# Mutating a minibinder against a DUF6879 protein

The target is a DUF6879 domain-containing protein from Nocardiopsaceae, possibly one domain of the full protein. The site consists mainly of a helix near its C-terminus and the neighbouring loops.

Target sequence: MRLGREEWREFFDSYTDYAFRLETLPVYKVAIEDDEYRRFLAGEKRPESELHTDEWLRRVSGYVASGRRLQRVHVITPPLTEYLRYEFEWGYDFNVRVGEEIGIIDTTEAPELSFPAHEDFWLFDDKHVVLMRYEEDGTQIDRLLLEDVDVDEYIARKDAALAMATPYQEYRARLDG

Starting minibinder, 79 residues: GETPEEKRIRRRLGYKGMQLFAKAEKAGNKKKRKRALKKIDRLMKLVRSPERMANMEEIDELIAEVEQIIAEDEADNNQ

Here is the predicted structure of the unmutated complex.
Amino acid sequence: MRLGREEWREFFDSYTDYAFRLETLPVYKVAIEDDEYRRFLAGEKRPESELHTDEWLRRVSGYVASGRRLQRVHVITPPLTEYLRYEFEWGYDFNVRVGEEIGIIDTTEAPELSFPAHEDFWLFDDKHVVLMRYEEDGTQIDRLLLEDVDVDEYIARKDAALAMATPYQEYRARLDG
Amino acid sequence: GETPEEKRIRRRLGYKGMQLFAKAEKAGNKKKRKRALKKIDRLMKLVRSPERMANMEEIDELIAEVEQIIAEDEADNNQ
């Protein structure tokens, strides 16, 4: 079943224990058109005075305050794209402050071992899978709630990704040094 | 805190688990595929656990069991 924007928001907010996201793309085109991305490209630092207006930070804070977990693993092949630099400096750097758990799989750290290709997805409460489908250029196609899914496949994929990932703060610190 | 050596072991076992997962999801026999995926999930949960070093015997056994399931499936598919 395809989820529209409002259906997606309501579905997402209904999870009770934890949500897991696999991210695999070097660019997500919707964010490129954002005023924030343009300011980043102009050399601006994200102003802390504006963080209170960030919808995602507010949502994550609420999830965590209610005892829920929100986990993300991003599979990255250096060199980092401009989008990934933006995502780190304007997104992940702040997302972890409000309790989003972010891991990085850097594909160059074990080049003899490949991470199996897979579409982006969200897994909710080890029960519900939503495919996040994109065109090659990062333009979102849709959000597909899977109705006939082998959830055990996705659970195993999540646990493996989390086992392989480097915590974002550690990975980020290595980039600065 | 995780020591550097413990982190290295966790990451190596994670890579091994992903290799096994990639093979298991291609299994032609649905029953064997489900068995293998369940064992891989158990394996990855042990690898993620702070107690992973205490569980290395079970981890090694799970790896061997998954490898056997995959080998049996490949043999069946070559018949």

Every structure and binding effect described here is computed, and none is measured. Each step mutates the running best, which is initially the starting design.

1. Does Phe21His + Leu37Phe + Arg48Leu make a better binder? Yes, it is predicted to. The starting design has no reliable placement on the target, whereas the variant settles along the target helix. His21, in the binder's first helix, hydrogen-bonds to the backbone of target Glu153 and rests against Ala156 and Arg157. From the binder's second helix, Phe37 meets target Asp152 and Glu153, and Leu48 covers target Asp159, Leu162 and Ala163. Leucine plausibly suits that partly nonpolar patch better than arginine, but this step cannot divide the credit. All three mutations are carried forward.

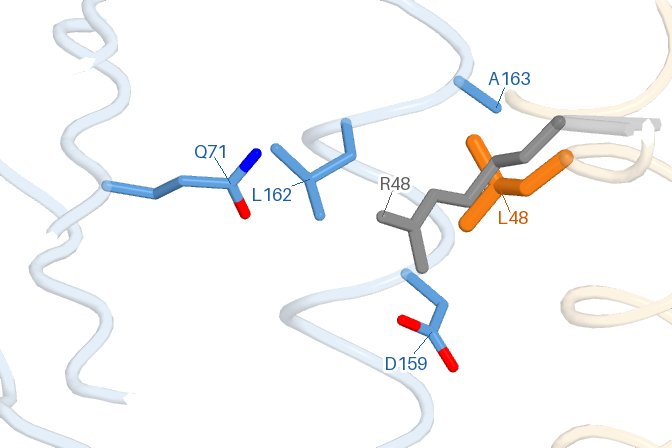
Arg48Leu beside target Asp159, Leu162 and Ala163, with the old side chain gray, the new one orange and the target's residues blue. Throughout, dashed lines are the polar contacts of just the one model drawn; the text follows the consensus of the predictions, so the two can differ.

2. Is Leu48Gln affinity-enhancing, affinity-reducing or neutral? Affinity-reducing, by prediction. Binder Leu48 lies against target Asp159, Leu162 and Ala163, and with glutamine there the binder's placement becomes uncertain. The two side chains are similar in size, which suggests that leucine's nonpolar character matters. Leu48 stays.

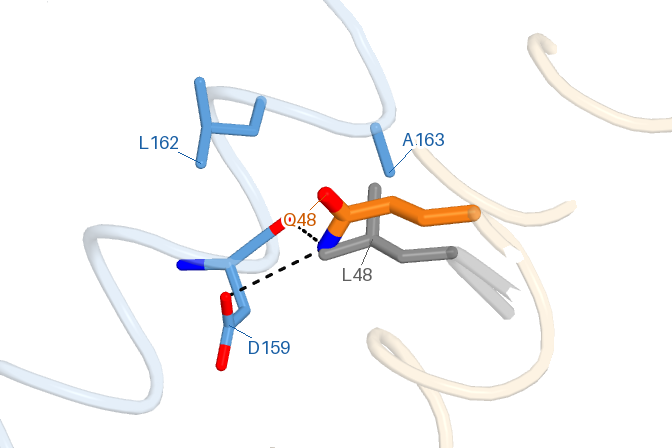
Leu48Gln with target Asp159, Leu162 and Ala163.

3. Does Leu48Tyr strengthen the binder's hold on the target? No, predicted binding gets much weaker. Leucine's fit against the same patch is lost, and no dependable arrangement replaces it. Tyrosine offers plenty of nonpolar surface, but its rigid, hydroxyl-tipped ring may be too large here. The running best is unchanged.

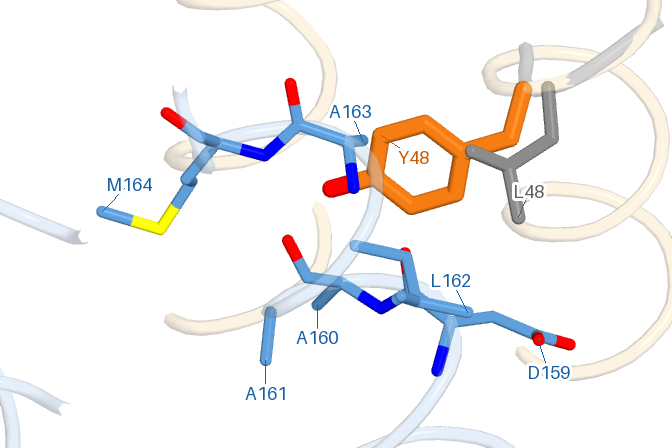
Leu48Tyr overlaid on the earlier design's pose, with target Asp159 through Met164.

4. Is the effect of Lys38Arg on affinity positive, negative or null? Roughly null, as computed. Binder Lys38 forms a salt bridge with target Asp152, while arginine simply leans against that residue. The positive charge is retained, and this particular bridge seems to matter little. The mutation is not adopted.

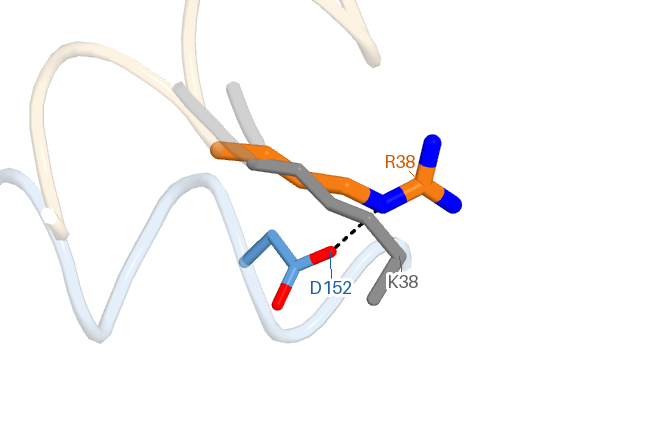
Lys38Arg next to target Asp152.

5. How does Met18Glu + Val47Glu + Leu48Phe bind compared with the running best? It is predicted to bind far more weakly. Beforehand, binder Met18 contacts target Phe115 and Ala160, Val47 grazes target Ala163, and Leu48 occupies its patch. Afterwards the binder cannot be placed with confidence. Carboxylates are costly to bury against nonpolar groups, and phenylalanine may crowd position 48 as tyrosine seems to, but no single cause is isolated. All three are discarded.

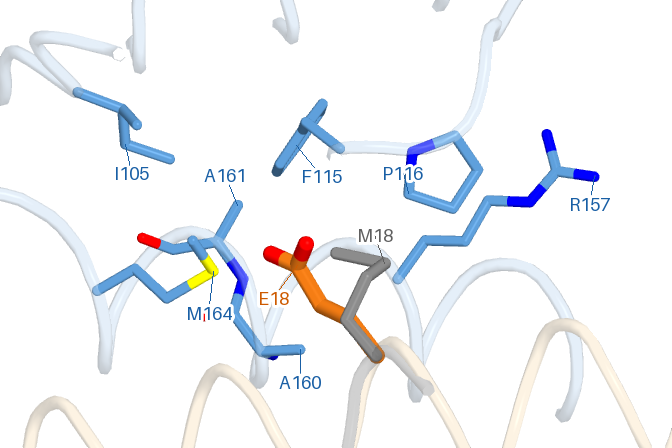
Met18Glu overlaid on the earlier design's pose, near target Phe115, Ala160 and Ala161.

6. Does Gly14Tyr sacrifice binding strength? Yes, a great deal of predicted strength is lost. Binder Gly14 only brushes target Ala160, Ala163 and Met164, yet the tyrosine variant has no clear binding mode. Glycine probably lets the helices approach closely, leaving no room for a ring. A position with little contact can still be sensitive, and Gly14 remains.

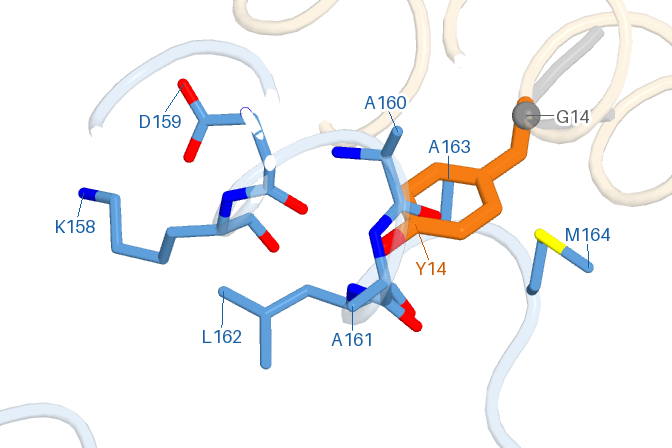
Gly14Tyr overlaid on the earlier design's pose, with target Arg157 through Met164.

7. Does Met18Ser + Lys38Arg + Met44Arg make a better binder? No, a much worse one in the prediction. In the running best, binder Met18 and Met44 both touch target Ala160, with Met44 also meeting target Asp159. The variant has no trustworthy placement. Since Lys38Arg alone is about neutral, suspicion falls on replacing one or both methionines with polar side chains. None of these mutations is kept.

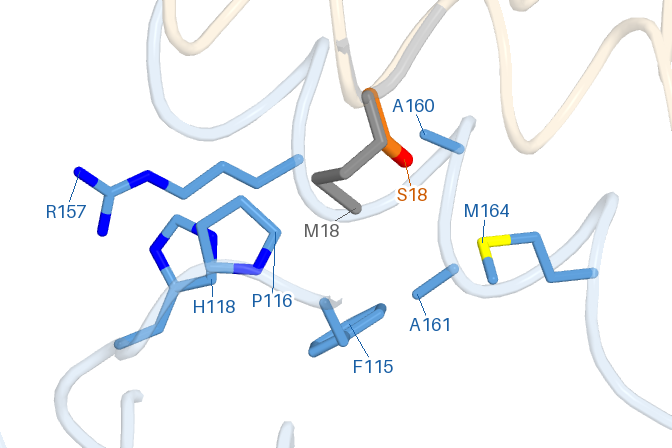
Met18Ser overlaid on the earlier design's pose, near target Phe115, Ala160 and Met164.

8. Is Gly14Tyr + Met18Asn + Glu25Tyr affinity-enhancing, affinity-reducing or neutral? Strongly affinity-reducing, as modelled. No convincing complex emerges. Binder Glu25 ordinarily forms a salt bridge with target Arg157 while sitting near the like-charged Glu153, so tyrosine would remove both an attraction and a repulsion. Gly14Tyr is very damaging by itself, so little can be learned about its companions. The set is dropped.

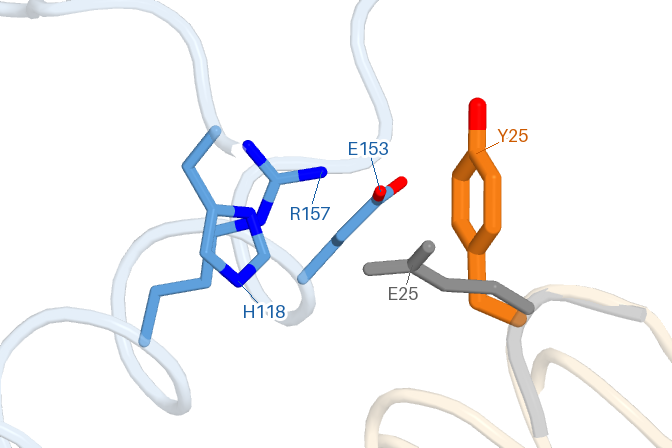
Glu25Tyr overlaid on the earlier design's pose, with target His118, Glu153 and Arg157.

9. Does Arg11Lys strengthen the binder's hold on the target? Yes, predicted binding strengthens greatly. Both side chains form a salt bridge with target Glu109 and lie against Met164. Arginine hydrogen-bonds to the backbone of target Met164, whereas lysine bonds to target Thr166. The shorter side chain may fit more comfortably at the end of the target helix, although this modest exchange does not fully explain so large a gain. Lys11 joins the running best.

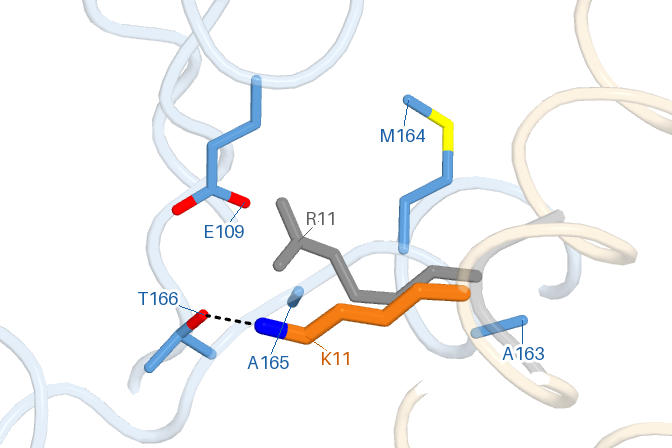
Arg11Lys with target Glu109, Met164 and Thr166.

10. Is the effect of Lys34Arg + Lys38Tyr + Leu48Arg on affinity positive, negative or null? Strongly negative, by computation. Binder position 34 still touches target Asp150, while position 38 goes from resting on target Asp152 to skimming it. Binder Arg48 keeps leucine's neighbours and gains a salt bridge with target Asp159, but comes close to the positive target Lys158. A similar repulsion between binder Lys45 and that lysine disappears. Placing a charge over target Leu162 and Ala163 may cost more than the bridge repays, consistent with step 1, though neither step isolates it. The running best stands.

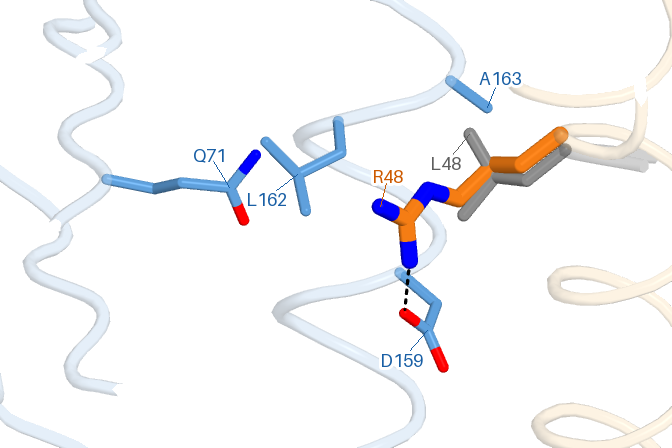
Leu48Arg with target Asp159, Leu162 and Ala163.

11. How does Lys11Leu bind compared with the running best? It is expected to bind far more weakly. Leucine keeps the contact with target Met164 but cannot make the salt bridge to Glu109 or the hydrogen bond to Thr166. Among other shifts, binder Lys7 switches from target Glu170 to Glu109 and approaches the like-charged target Arg174. Packing alone appears insufficient at position 11, so lysine is retained.

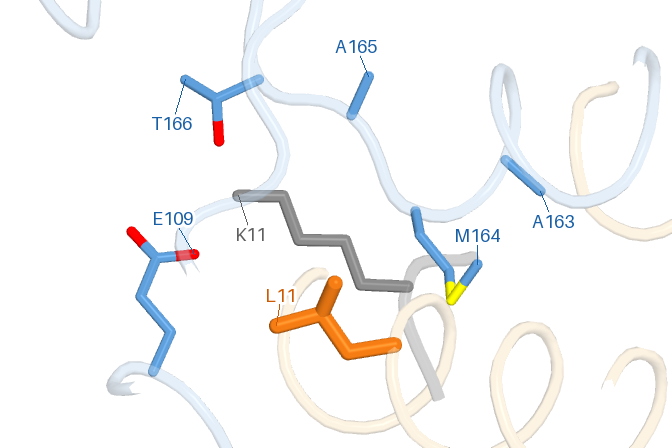
Lys11Leu with target Glu109, Met164 and Thr166.

12. Does Val47Met sacrifice binding strength? Yes, predicted strength falls sharply. Binder Val47 makes only glancing contact with target Ala163, and the methionine variant lacks a well-defined position on the target. That contact does not explain the loss, though a longer side chain might crowd the interface or disturb the binder's own packing. Val47 stays.

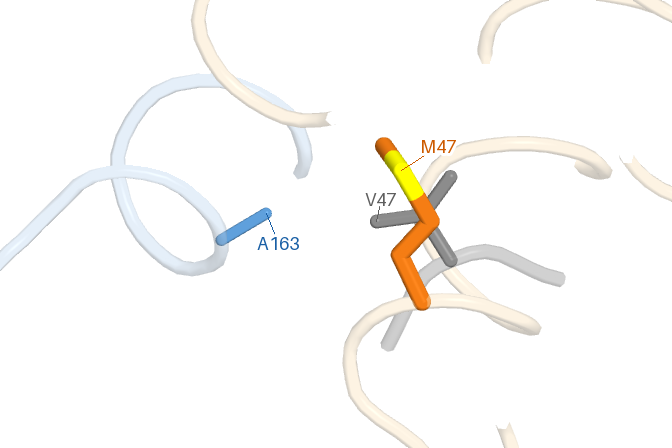
Val47Met beside target Ala163.

13. Does Asp41Val make a better binder? Yes, a far better one by prediction. Binder Asp41 rests on target Ile155 and Ala156, with its negative charge close to target Asp152 and Asp159. Valine keeps the packing, extends it to Asp152 and removes the repulsion, so it probably suits this nonpolar spot between acids much better. Elsewhere, salt bridges appear from binder Arg33 to target Glu153 and from binder Lys45 to target Asp126, and binder Glu25 no longer sits close to target Glu153. Val41 is carried forward.

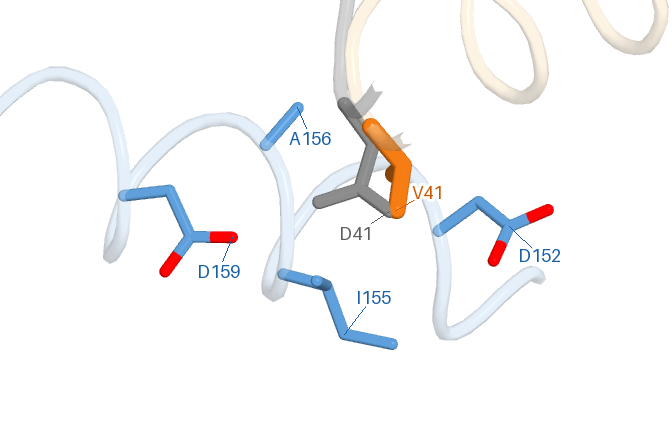
Asp41Val among target Asp152, Ile155, Ala156 and Asp159.

14. Is Lys7Asp + Tyr15Trp + Phe37Met affinity-enhancing, affinity-reducing or neutral? About neutral, as modelled. Binder Trp15 keeps tyrosine's contacts with target Ala110 and Leu113 and adds Ser114, Phe115 and Met164, but gives up the hydrogen bond to target Glu112. Binder position 7 loses its salt bridge with target Glu170, and position 37 keeps target Glu153 but loses Asp152. Gains and losses may cancel, or each may be small. The set is not adopted.

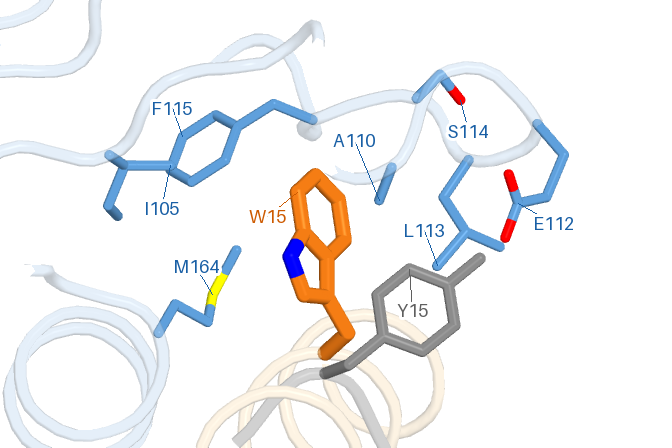
Tyr15Trp with target Ala110, Glu112, Leu113, Phe115 and Met164.

15. Does Arg10Lys + Gln19Leu + Phe37Gly strengthen the binder's hold on the target? No, computed binding gets much weaker. Binder Lys10 still touches target Ala163 but lacks arginine's hydrogen bond to its backbone, while Leu19 meets target Leu113 more fully than glutamine does. Binder Gly37 abandons target Asp152 and Glu153, and the bridge from binder Arg33 to Glu153 also goes. Glycine may loosen the second helix too, but blame cannot be assigned to one mutation. All three are rejected.

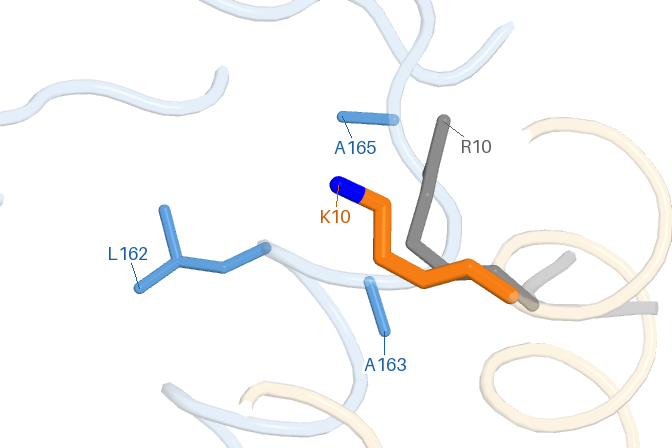
Arg10Lys near target Leu162, Ala163 and Ala165.

16. Is the effect of Ala22Asn on affinity positive, negative or null? Essentially null in the prediction. Binder Ala22 has no consistent contact with the target, whereas asparagine hydrogen-bonds to the backbone of target Ser114. Binder Phe37 also reaches target Ala156, but binder Glu25 nears the negative target Glu119. A hydrogen bond at the rim may gain little because it replaces bonds to water. Ala22 is kept.

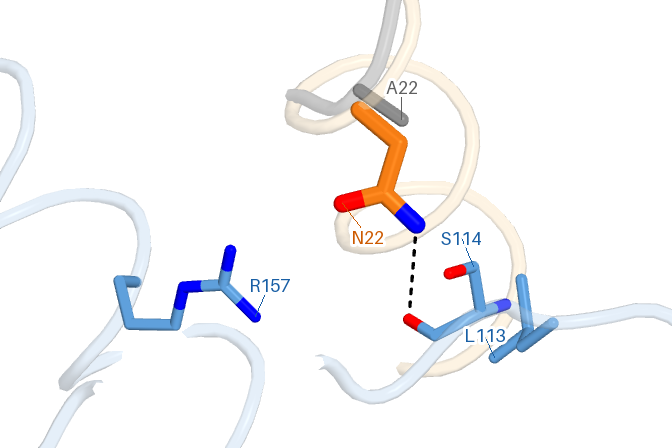
Ala22Asn with target Leu113, Ser114 and Arg157.

17. How does Met18Phe bind compared with the running best? It is predicted to bind about as tightly. Binder Met18 now contacts target Leu113, Ala160 and Ala161, and phenylalanine adds Ile105, Phe115, Arg157 and Met164. However, binder His21 trades its hydrogen bond to the backbone of target Glu153 for simple contact and leaves target Ala156. That disturbance may offset the broader packing. Met18 remains.

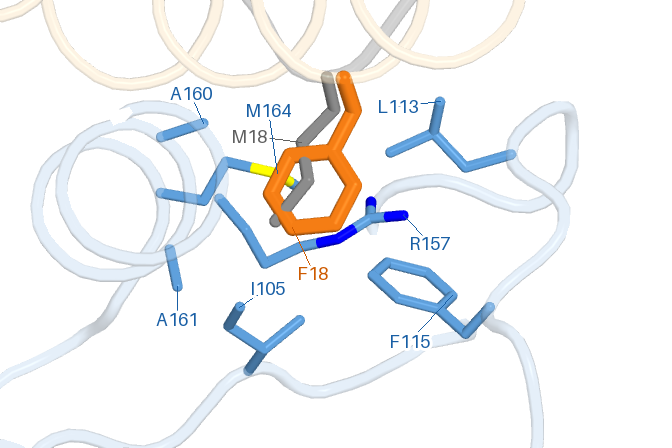
Met18Phe among target Ile105, Leu113, Phe115, Ala160 and Met164.

The best design overall comes from step 13. It carries Arg11Lys + Phe21His + Leu37Phe + Asp41Val + Arg48Leu, has a confidently modelled interface, and is predicted to bind far better than the starting design.

Final sequence: GETPEEKRIRKRLGYKGMQLHAKAEKAGNKKKRKRAFKKIVRLMKLVLSPERMANMEEIDELIAEVEQIIAEDEADNNQ

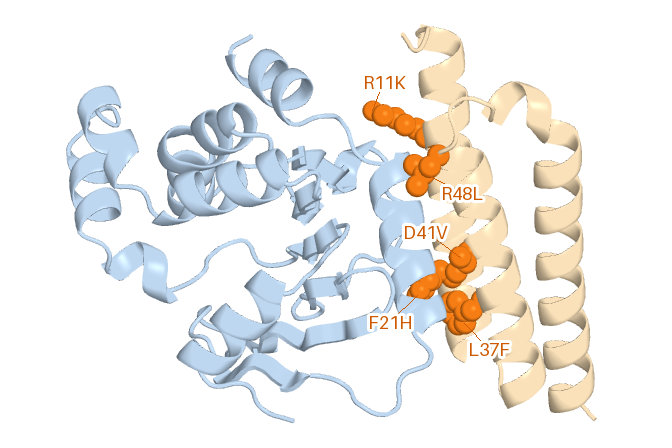
The whole final complex, with the target pale blue, the binder pale orange and the side chains that differ from the start as orange spheres.

For this target, the predictions favor two binder helices that lay nonpolar side chains along the target helix from Ile155 to Met164. The clearest preferences are valine at binder position 41, between the target's aspartates, and leucine at 48, against target Leu162 and Ala163. Binder Met18 and Met44 cover target Ala160, with phenylalanine tolerated at 18. Binder His21 and Phe37 meet the helix around target Glu153, though their separate contributions are untested.

Around this core, the predictions favor well-placed polar groups, above all lysine at binder position 11, near target Glu109 and Thr166. Binder Arg10 and Tyr15 add hydrogen bonds, while binder Lys7, Arg33 and Lys45 pair with the target's acidic residues.

The predictions argue against a negative charge at binder position 41, polar or bulky replacements at 48, leucine at 11, and enlarging Gly14 to tyrosine or Val47 to methionine. Polar residues at 18 or 44 and glycine at 37 are also suspect, although they appear only in combinations. Extra contacts do not by themselves raise predicted affinity, and the large gains here come from side chains that seem to match their surroundings in size and charge.